# Side-chain changes in a nanobody against a UPF0033 protein

The target was a bacterial UPF0033 domain-containing protein.

Target sequence: MDFEIDRTLDARGLSCPMPAVKTALAFEEMGIGEVIEVLTDDPVSKKDLPVWAEATGNKLLGIKEEEKTIKIYLRKA

Starting nanobody, numbered sequentially along the chain: DVQLVESGGGLVQPGGSLRLSCAASGFTFSGYPMGWFRQAPGKEREFIGAISSSGRYTYYAVSEKGRFTISRDNSKNTLYLQMNSLRPEDTAVYYCAALPVLSSPSGEGLFDYWGQGTLVTVSS

The predicted pose of the binder on its target:
């Protein structure tokens, strides 16, 4: 990964809609240009978070899957 | 100790309104996003909505369809839920929660905090 992570949100154990809700709440506390790592085990988030990021003018940087954990990287634009 | 205490529940007729309160203590209330949830008998706990730490931004579950309004007063360490046009299917125990989203260098182990709940019964 070619970026530094500024924030981590652990949303494992949460199902729709909570990973997206917590991501939106976290973005309110972030500065422009900051990167958040969102941890989830809900596969719906692989589609929901990139769609949310694009719709809100933010950027998907990548998705990693390690065992049962999905890591989604977003930048506030 | 973190403490969240819901109040304002009770019996209300269909079409009525209720305002629930959640009194917070033991933490810096203004630093945390907050949420409302409910659980009807025999059902899983359901997300109602959330509000940012400043109160500037709110998020509502699609299922409530605009009947509920979340607000907060950070000077009183209190979260509110205004419920209008109540229906029998709104009968549930209502919970407030503190929803930490802050990431820090030691952000491991952040947990949501839950109140004990207040019962709302909507019935003729």
């Amino acid at each position: 990964m070619d970026f530094e992570i500024d924030r981590t949100l652990d949303a494992r154990g949460l199902s729709c809609p909570m990973p997206a809700v917590k991501t939106a709440l976290a973005f309110e506390e972030m500065g422009i240009g900051e990167v958040i790592e969102v941890l989830t085990d809900d596969p719906v988030s692989k589609k929901d978070l990139p769609v949310w990021a694009e719709a809100t003018g933010n950027k998907l940087l990548g998705i990693k899957e390690e065992e049962k954990t999905i890591k989604i990287y977003l930048r506030k634009a | 100790d973190v403490q969240l205490v819901e109040s304002g529940g009770g019996l209300v007729q269909p079409g009525g309104s209720l305002r629930l309160s959640c009194a917070a203590s033991g933490f810096t209330f203004s630093g945390y996003p907050m949420g409302w949830f409910r659980q009807a008998p025999g059902k899983e706990r359901e997300f109602i909505g959330a509000i940012s730490s400043s109160g500037r931004y709110t998020y509502y579950a699609v299922s409530e369809k605009g009947r509920f309004t979340i607000s907060r007063d950070n000077s009183k360490n209190t979260l509110y839920l205004q419920m209008n046009s109540l229906r029998p299917e709104d009968t549930a125990v209502y919970y407030c929660a503190a929803l930490p989203v802050l990431s820090s260098p030691s952000g491991e182990g952040l947990f949501d905090y839950w109140g004990q709940g207040t019962l709302v019964t909507v019935s003729s």

All structures and binding effects described here were inferred by computation, not measured.

Round 1. The starting nanobody served as the first template. D112Q replaced a CDR3 aspartate that formed a salt bridge with target K22. Predicted affinity decreased sharply, and the change was dropped. The variant could not be placed reliably on the target. Glutamine can form hydrogen bonds but has no charge, which suggested that the charge pair mattered.

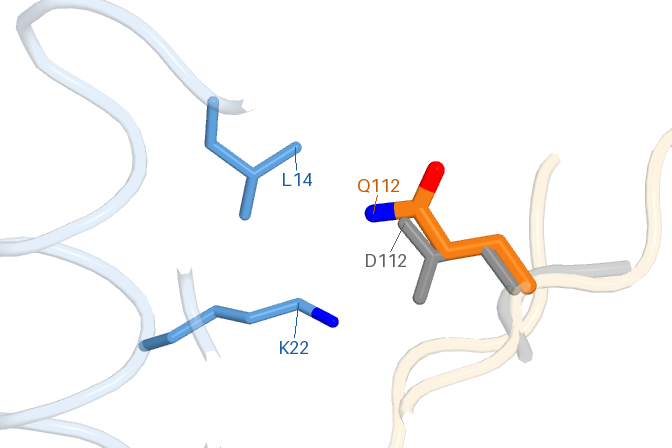
D112Q laid onto the template's pose, with the old side chain in gray, the new one in orange, and target L14 and K22 in blue. Throughout, dashed lines are the polar contacts of just the one model drawn; the text counts only contacts that most of the models share.

Round 2. D112I exchanged the same partner of target K22 for a branched hydrocarbon side chain. This was computed to be highly unfavorable, so aspartate stayed. Again no dependable binding arrangement emerged, probably because isoleucine offered nothing to the lysine's charged tip.

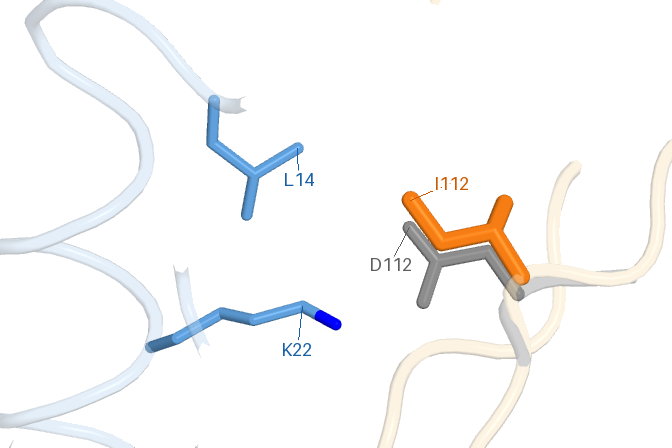
D112I laid onto the template's pose, with target L14 and K22.

Round 3. L102D altered a CDR3 leucine that only grazed target R7 and E29. Predicted affinity was lower, and leucine was retained. Aspartate found no stable partner, and the nanobody shifted. Its S52 and S54 gained hydrogen bonds to target E28, while F37 left target M18 and V101 left target K22 and L25. The new polar contacts apparently did not repay the lost packing.

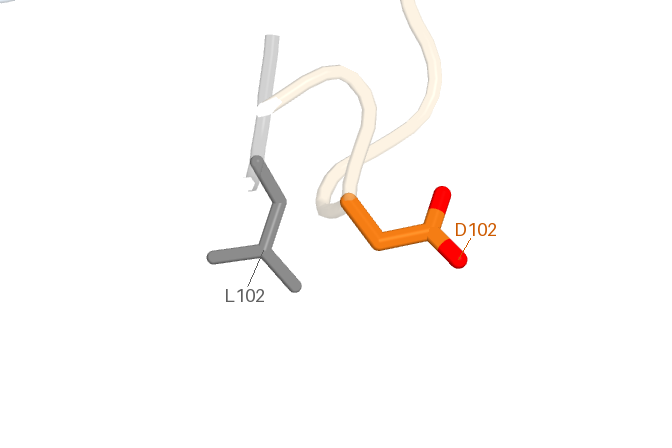
L102D, with the template laid onto the variant's pose.

Round 4. G109R put arginine in place of a CDR3 glycine that had no persistent target contact. Predicted affinity increased, and the variant became the template. R109 lay against target D10, formed a salt bridge with it, and hydrogen-bonded to the backbone of target R12. These gains evidently outweighed any repulsion from the nearby positive charge of R12.

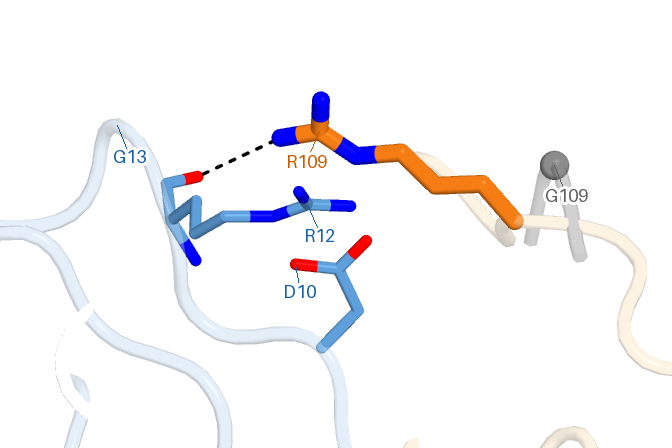
G109R with target D10, R12 and G13.

Round 5. P100Y changed a CDR3 proline whose backbone hydrogen-bonded to target K22. It was predicted to be harmless but offered no gain, so the template stood. Tyrosine preserved the bond, as might be expected for a contact made by the main chain.

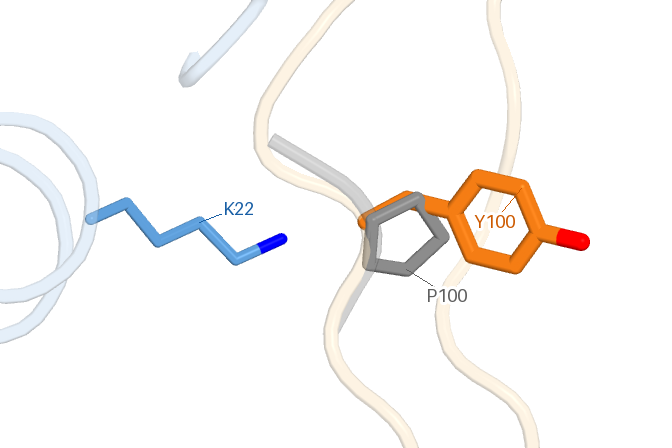
P100Y with target K22.

Round 6. P100M placed flexible methionine at the same backbone contact with target K22. Predicted affinity was essentially unchanged, and proline stayed. The hydrogen bond again survived, suggesting that the loop did not need proline's rigid ring to present it.

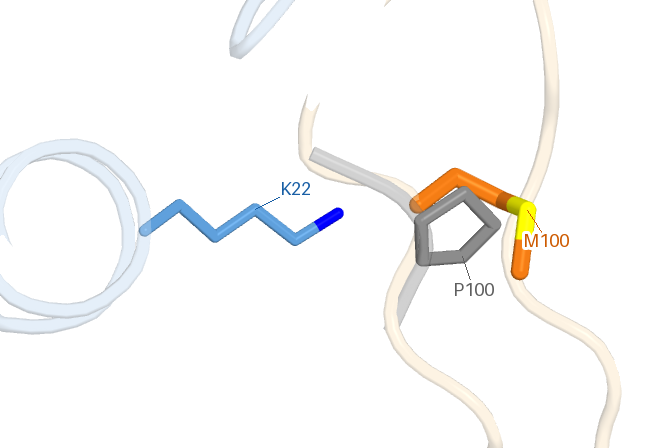
P100M with target K22.

Round 7. P33D replaced a CDR1 proline that rested against target L25. The change was predicted to weaken binding greatly and was discarded. The modelled placement became uncertain. A likely cause was the cost of stripping water from a carboxylate beside a leucine, although losing proline may also have altered the loop.

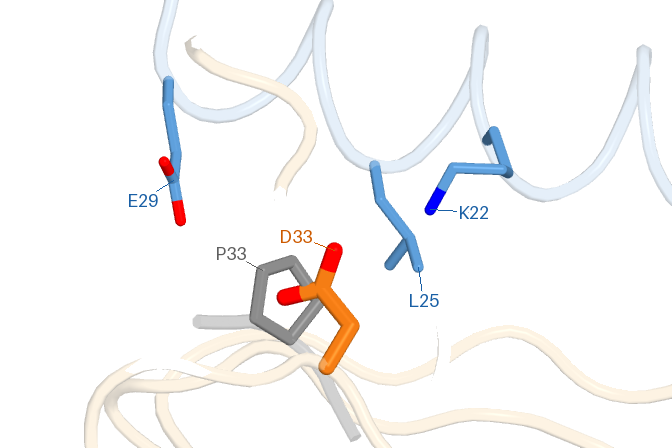
P33D with target K22, L25 and E29.

Round 8. S52I enlarged a CDR2 serine that lightly brushed target L25. Predicted affinity decreased, leaving the template as it was. Isoleucine nevertheless packed against target L25 and E28, so the contacts alone did not explain the loss. One possibility was that it screened the glutamate from water without supplying a polar partner.

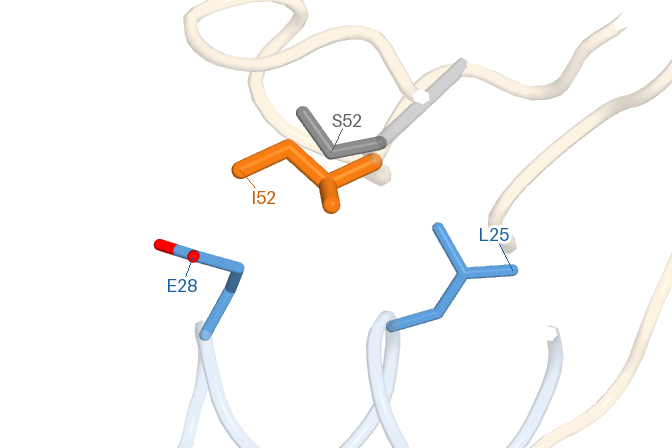
S52I with target L25 and E28.

Round 9. V101W substituted tryptophan for a CDR3 valine nestled against the target's helical residues K22, L25 and A26. Predicted affinity was much lower, and valine was kept. Tryptophan still touched A26 but traded the others for target R7 and E29, while nanobody L99 gained contact with target M18. The large ring probably could not fit where valine had sat.

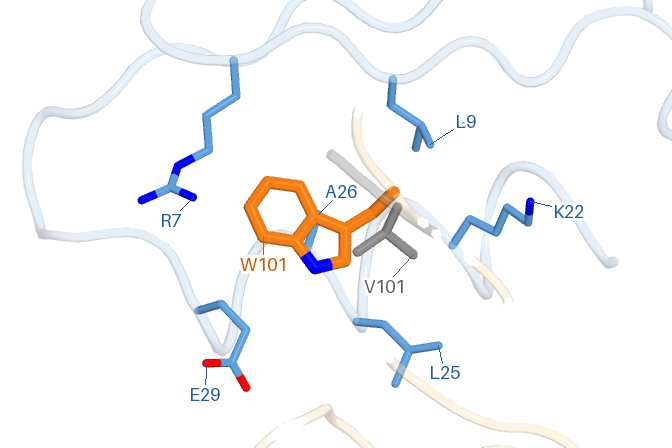
V101W with target R7, L9, K22, L25, A26 and E29.

Round 10. L102N changed the CDR3 leucine that, in this template, leaned on target R7 and A26. It was predicted to be very harmful and was not carried forward. No reliable model of the complex resulted. Asparagine, like aspartate, is near leucine in size but polar, so both results pointed to a need for hydrophobic surface here.

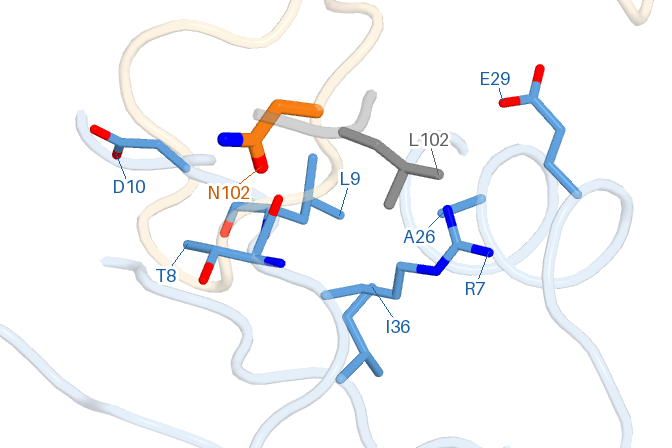
L102N laid onto the template's pose, with target R7, T8, L9, D10, A26, E29 and I36.

Round 11. Y59W replaced a CDR2 tyrosine that covered target A24 and L25 and hydrogen-bonded to target E28. The change was computed to be unfavorable, so tyrosine remained. Tryptophan touched the same residues but lacked the hydrogen bond. Tyrosine's ring and hydroxyl seemed better matched to this boundary between nonpolar and charged surface.

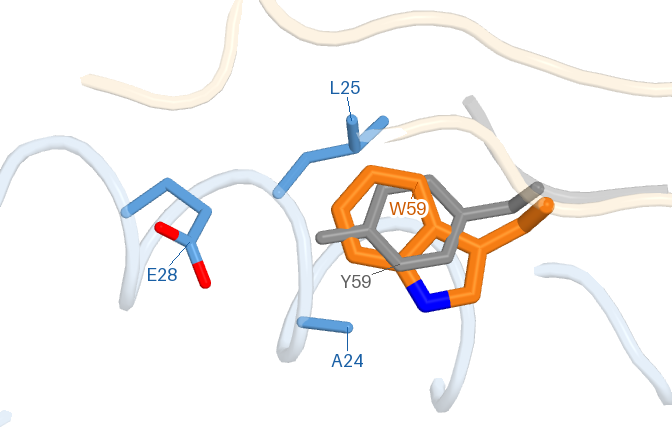
Y59W with target A24, L25 and E28.

Round 12. L102F put an aromatic ring where leucine met target R7 and A26. This was predicted to strengthen binding, and it joined G109R in the template. Phenylalanine kept those contacts and extended to target E29, M30 and I36, probably filling a largely hydrophobic patch more completely. Elsewhere, nanobody R109 gained a hydrogen bond to the backbone of target D10, while V101 lost touch with target L25.

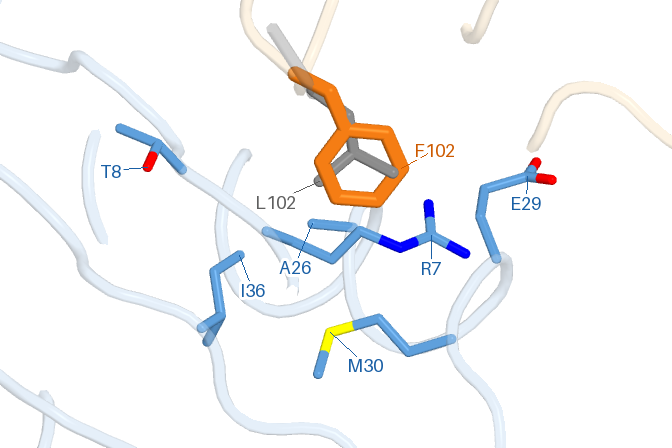
L102F with target R7, T8, A26, E29, M30 and I36.

Round 13. P100W introduced tryptophan at the CDR3 backbone contact with target K22. Predicted affinity decreased, and the change was set aside. That contact held, but nanobody R109 lost its salt bridge and backbone hydrogen bond to target D10 and moved away from the charge of target R12. Since tyrosine and methionine had been tolerated earlier, tryptophan's greater bulk may have disturbed the loop.

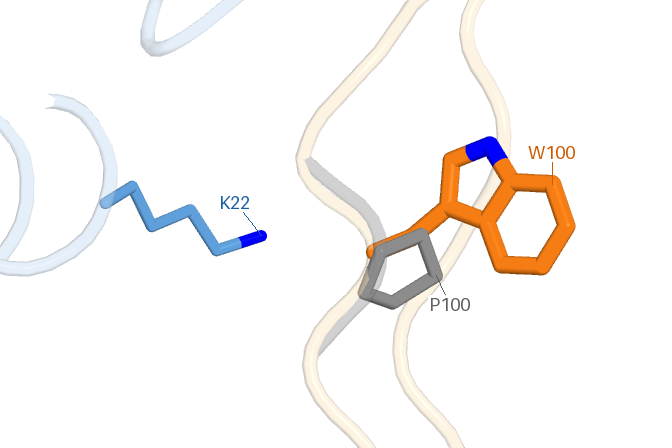
P100W with target K22.

Round 14. D112Q was now made in the template carrying G109R+L102F, where aspartate still paired with target K22. Predicted affinity was far lower, so D112 was retained. Glutamine formed a hydrogen bond to K22 in place of the salt bridge. Nanobody S52 gained a hydrogen bond to target E28, but F102 and R109 lost packing with target M30 and D10, respectively. A neutral partner appeared to be a poor substitute for the charge.

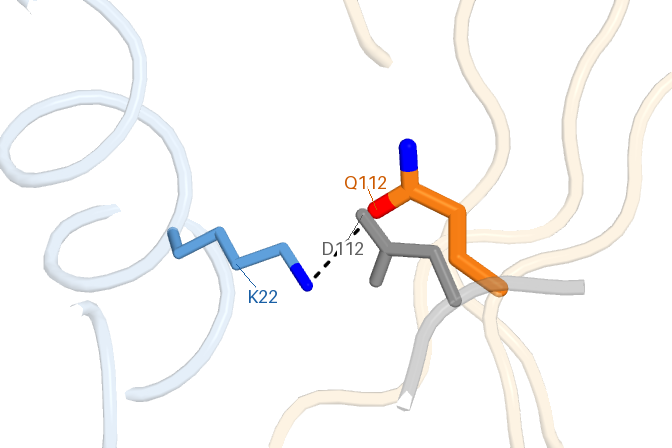
D112Q with target K22.

Round 15. I51Y altered a CDR2 isoleucine in marginal contact with target L25. It was predicted to be harmful and was not adopted. Tyrosine's contact was just as faint, while nanobody F102 lost target M30 and I36, and S103 lost its backbone hydrogen bond to target T8. The effect was probably indirect, perhaps transmitted through the nanobody's own packing.

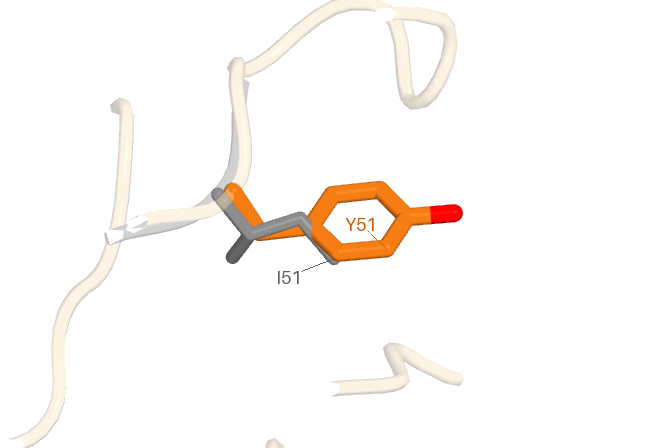
I51Y in close-up.

Round 16. P100E placed an acidic side chain at the CDR3 position whose backbone bonded to target K22. Predicted affinity was higher, and the change entered the template. Glutamate kept that bond and added no new contact, so the cause was unclear. Longer-range attraction to the lysine was plausible, since none of the neutral replacements had helped.

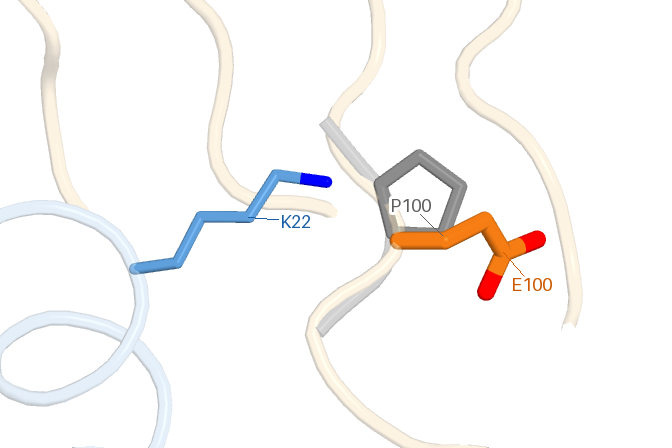
P100E with target K22.

Round 17. E100S exchanged that glutamate, with its backbone bond to target K22, for a small neutral residue. The change was predicted to weaken binding, and glutamate stayed. Serine made the same bond, consistent with the inference that glutamate's advantage came from its charge.

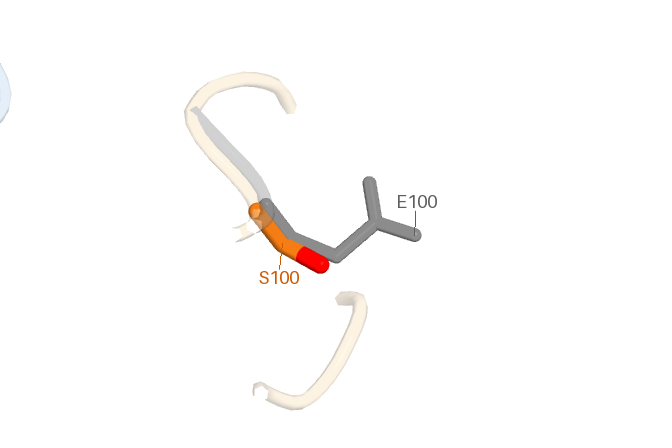
E100S in close-up.

Round 18. S103T added a methyl group to a CDR3 serine that lay against target T8 and shared a backbone-to-backbone hydrogen bond with it. Predicted affinity was about the same, and the template kept serine. Threonine reproduced both interactions, suggesting that the extra methyl was accommodated without contributing much.

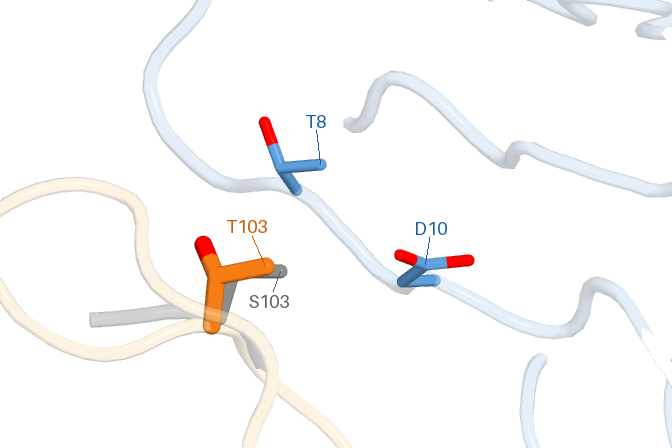
S103T with target T8 and D10.

The best design overall carried P100E+L102F+G109R. Its interface was modelled with confidence, and its predicted affinity was much higher than that of the starting nanobody.

Final sequence: DVQLVESGGGLVQPGGSLRLSCAASGFTFSGYPMGWFRQAPGKEREFIGAISSSGRYTYYAVSEKGRFTISRDNSKNTLYLQMNSLRPEDTAVYYCAALEVFSSPSGERLFDYWGQGTLVTVSS

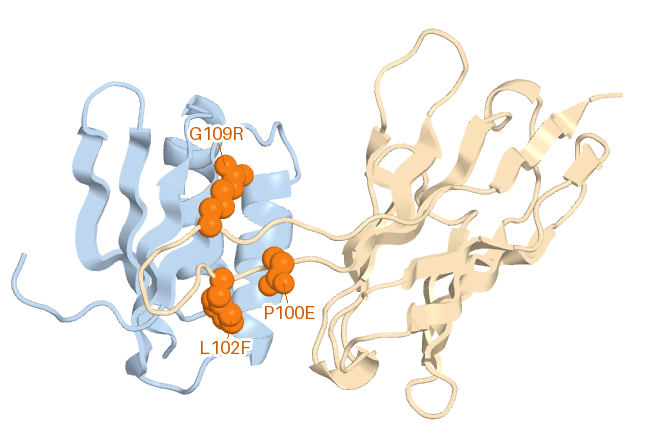
The final complex, with the target in pale blue, the nanobody in pale orange, and the side chains of P100E+L102F+G109R as orange spheres.

Against this target, the predictions favored a CDR3 that combined matched charges with well-fitted hydrophobic groups. Target K22 was best served by aspartate at nanobody position 112 and glutamate at 100, and target D10 by arginine at 109. Compact valine at 101 suited the target helix, while phenylalanine at 102 reached the patch around target A26, M30 and I36. Either serine or threonine at 103 maintained the backbone pairing with target T8. Outside CDR3, nanobody P33 and Y59 were preferred beside target L25. Framework F37 and F47 covered the surface around target M18, although neither was varied.

The predictions argued against removing the charge at nanobody position 112, putting aspartate at 33 or small polar residues at 102, introducing tryptophan at 59, 100 or 101, and adding bulk at 51 or 52.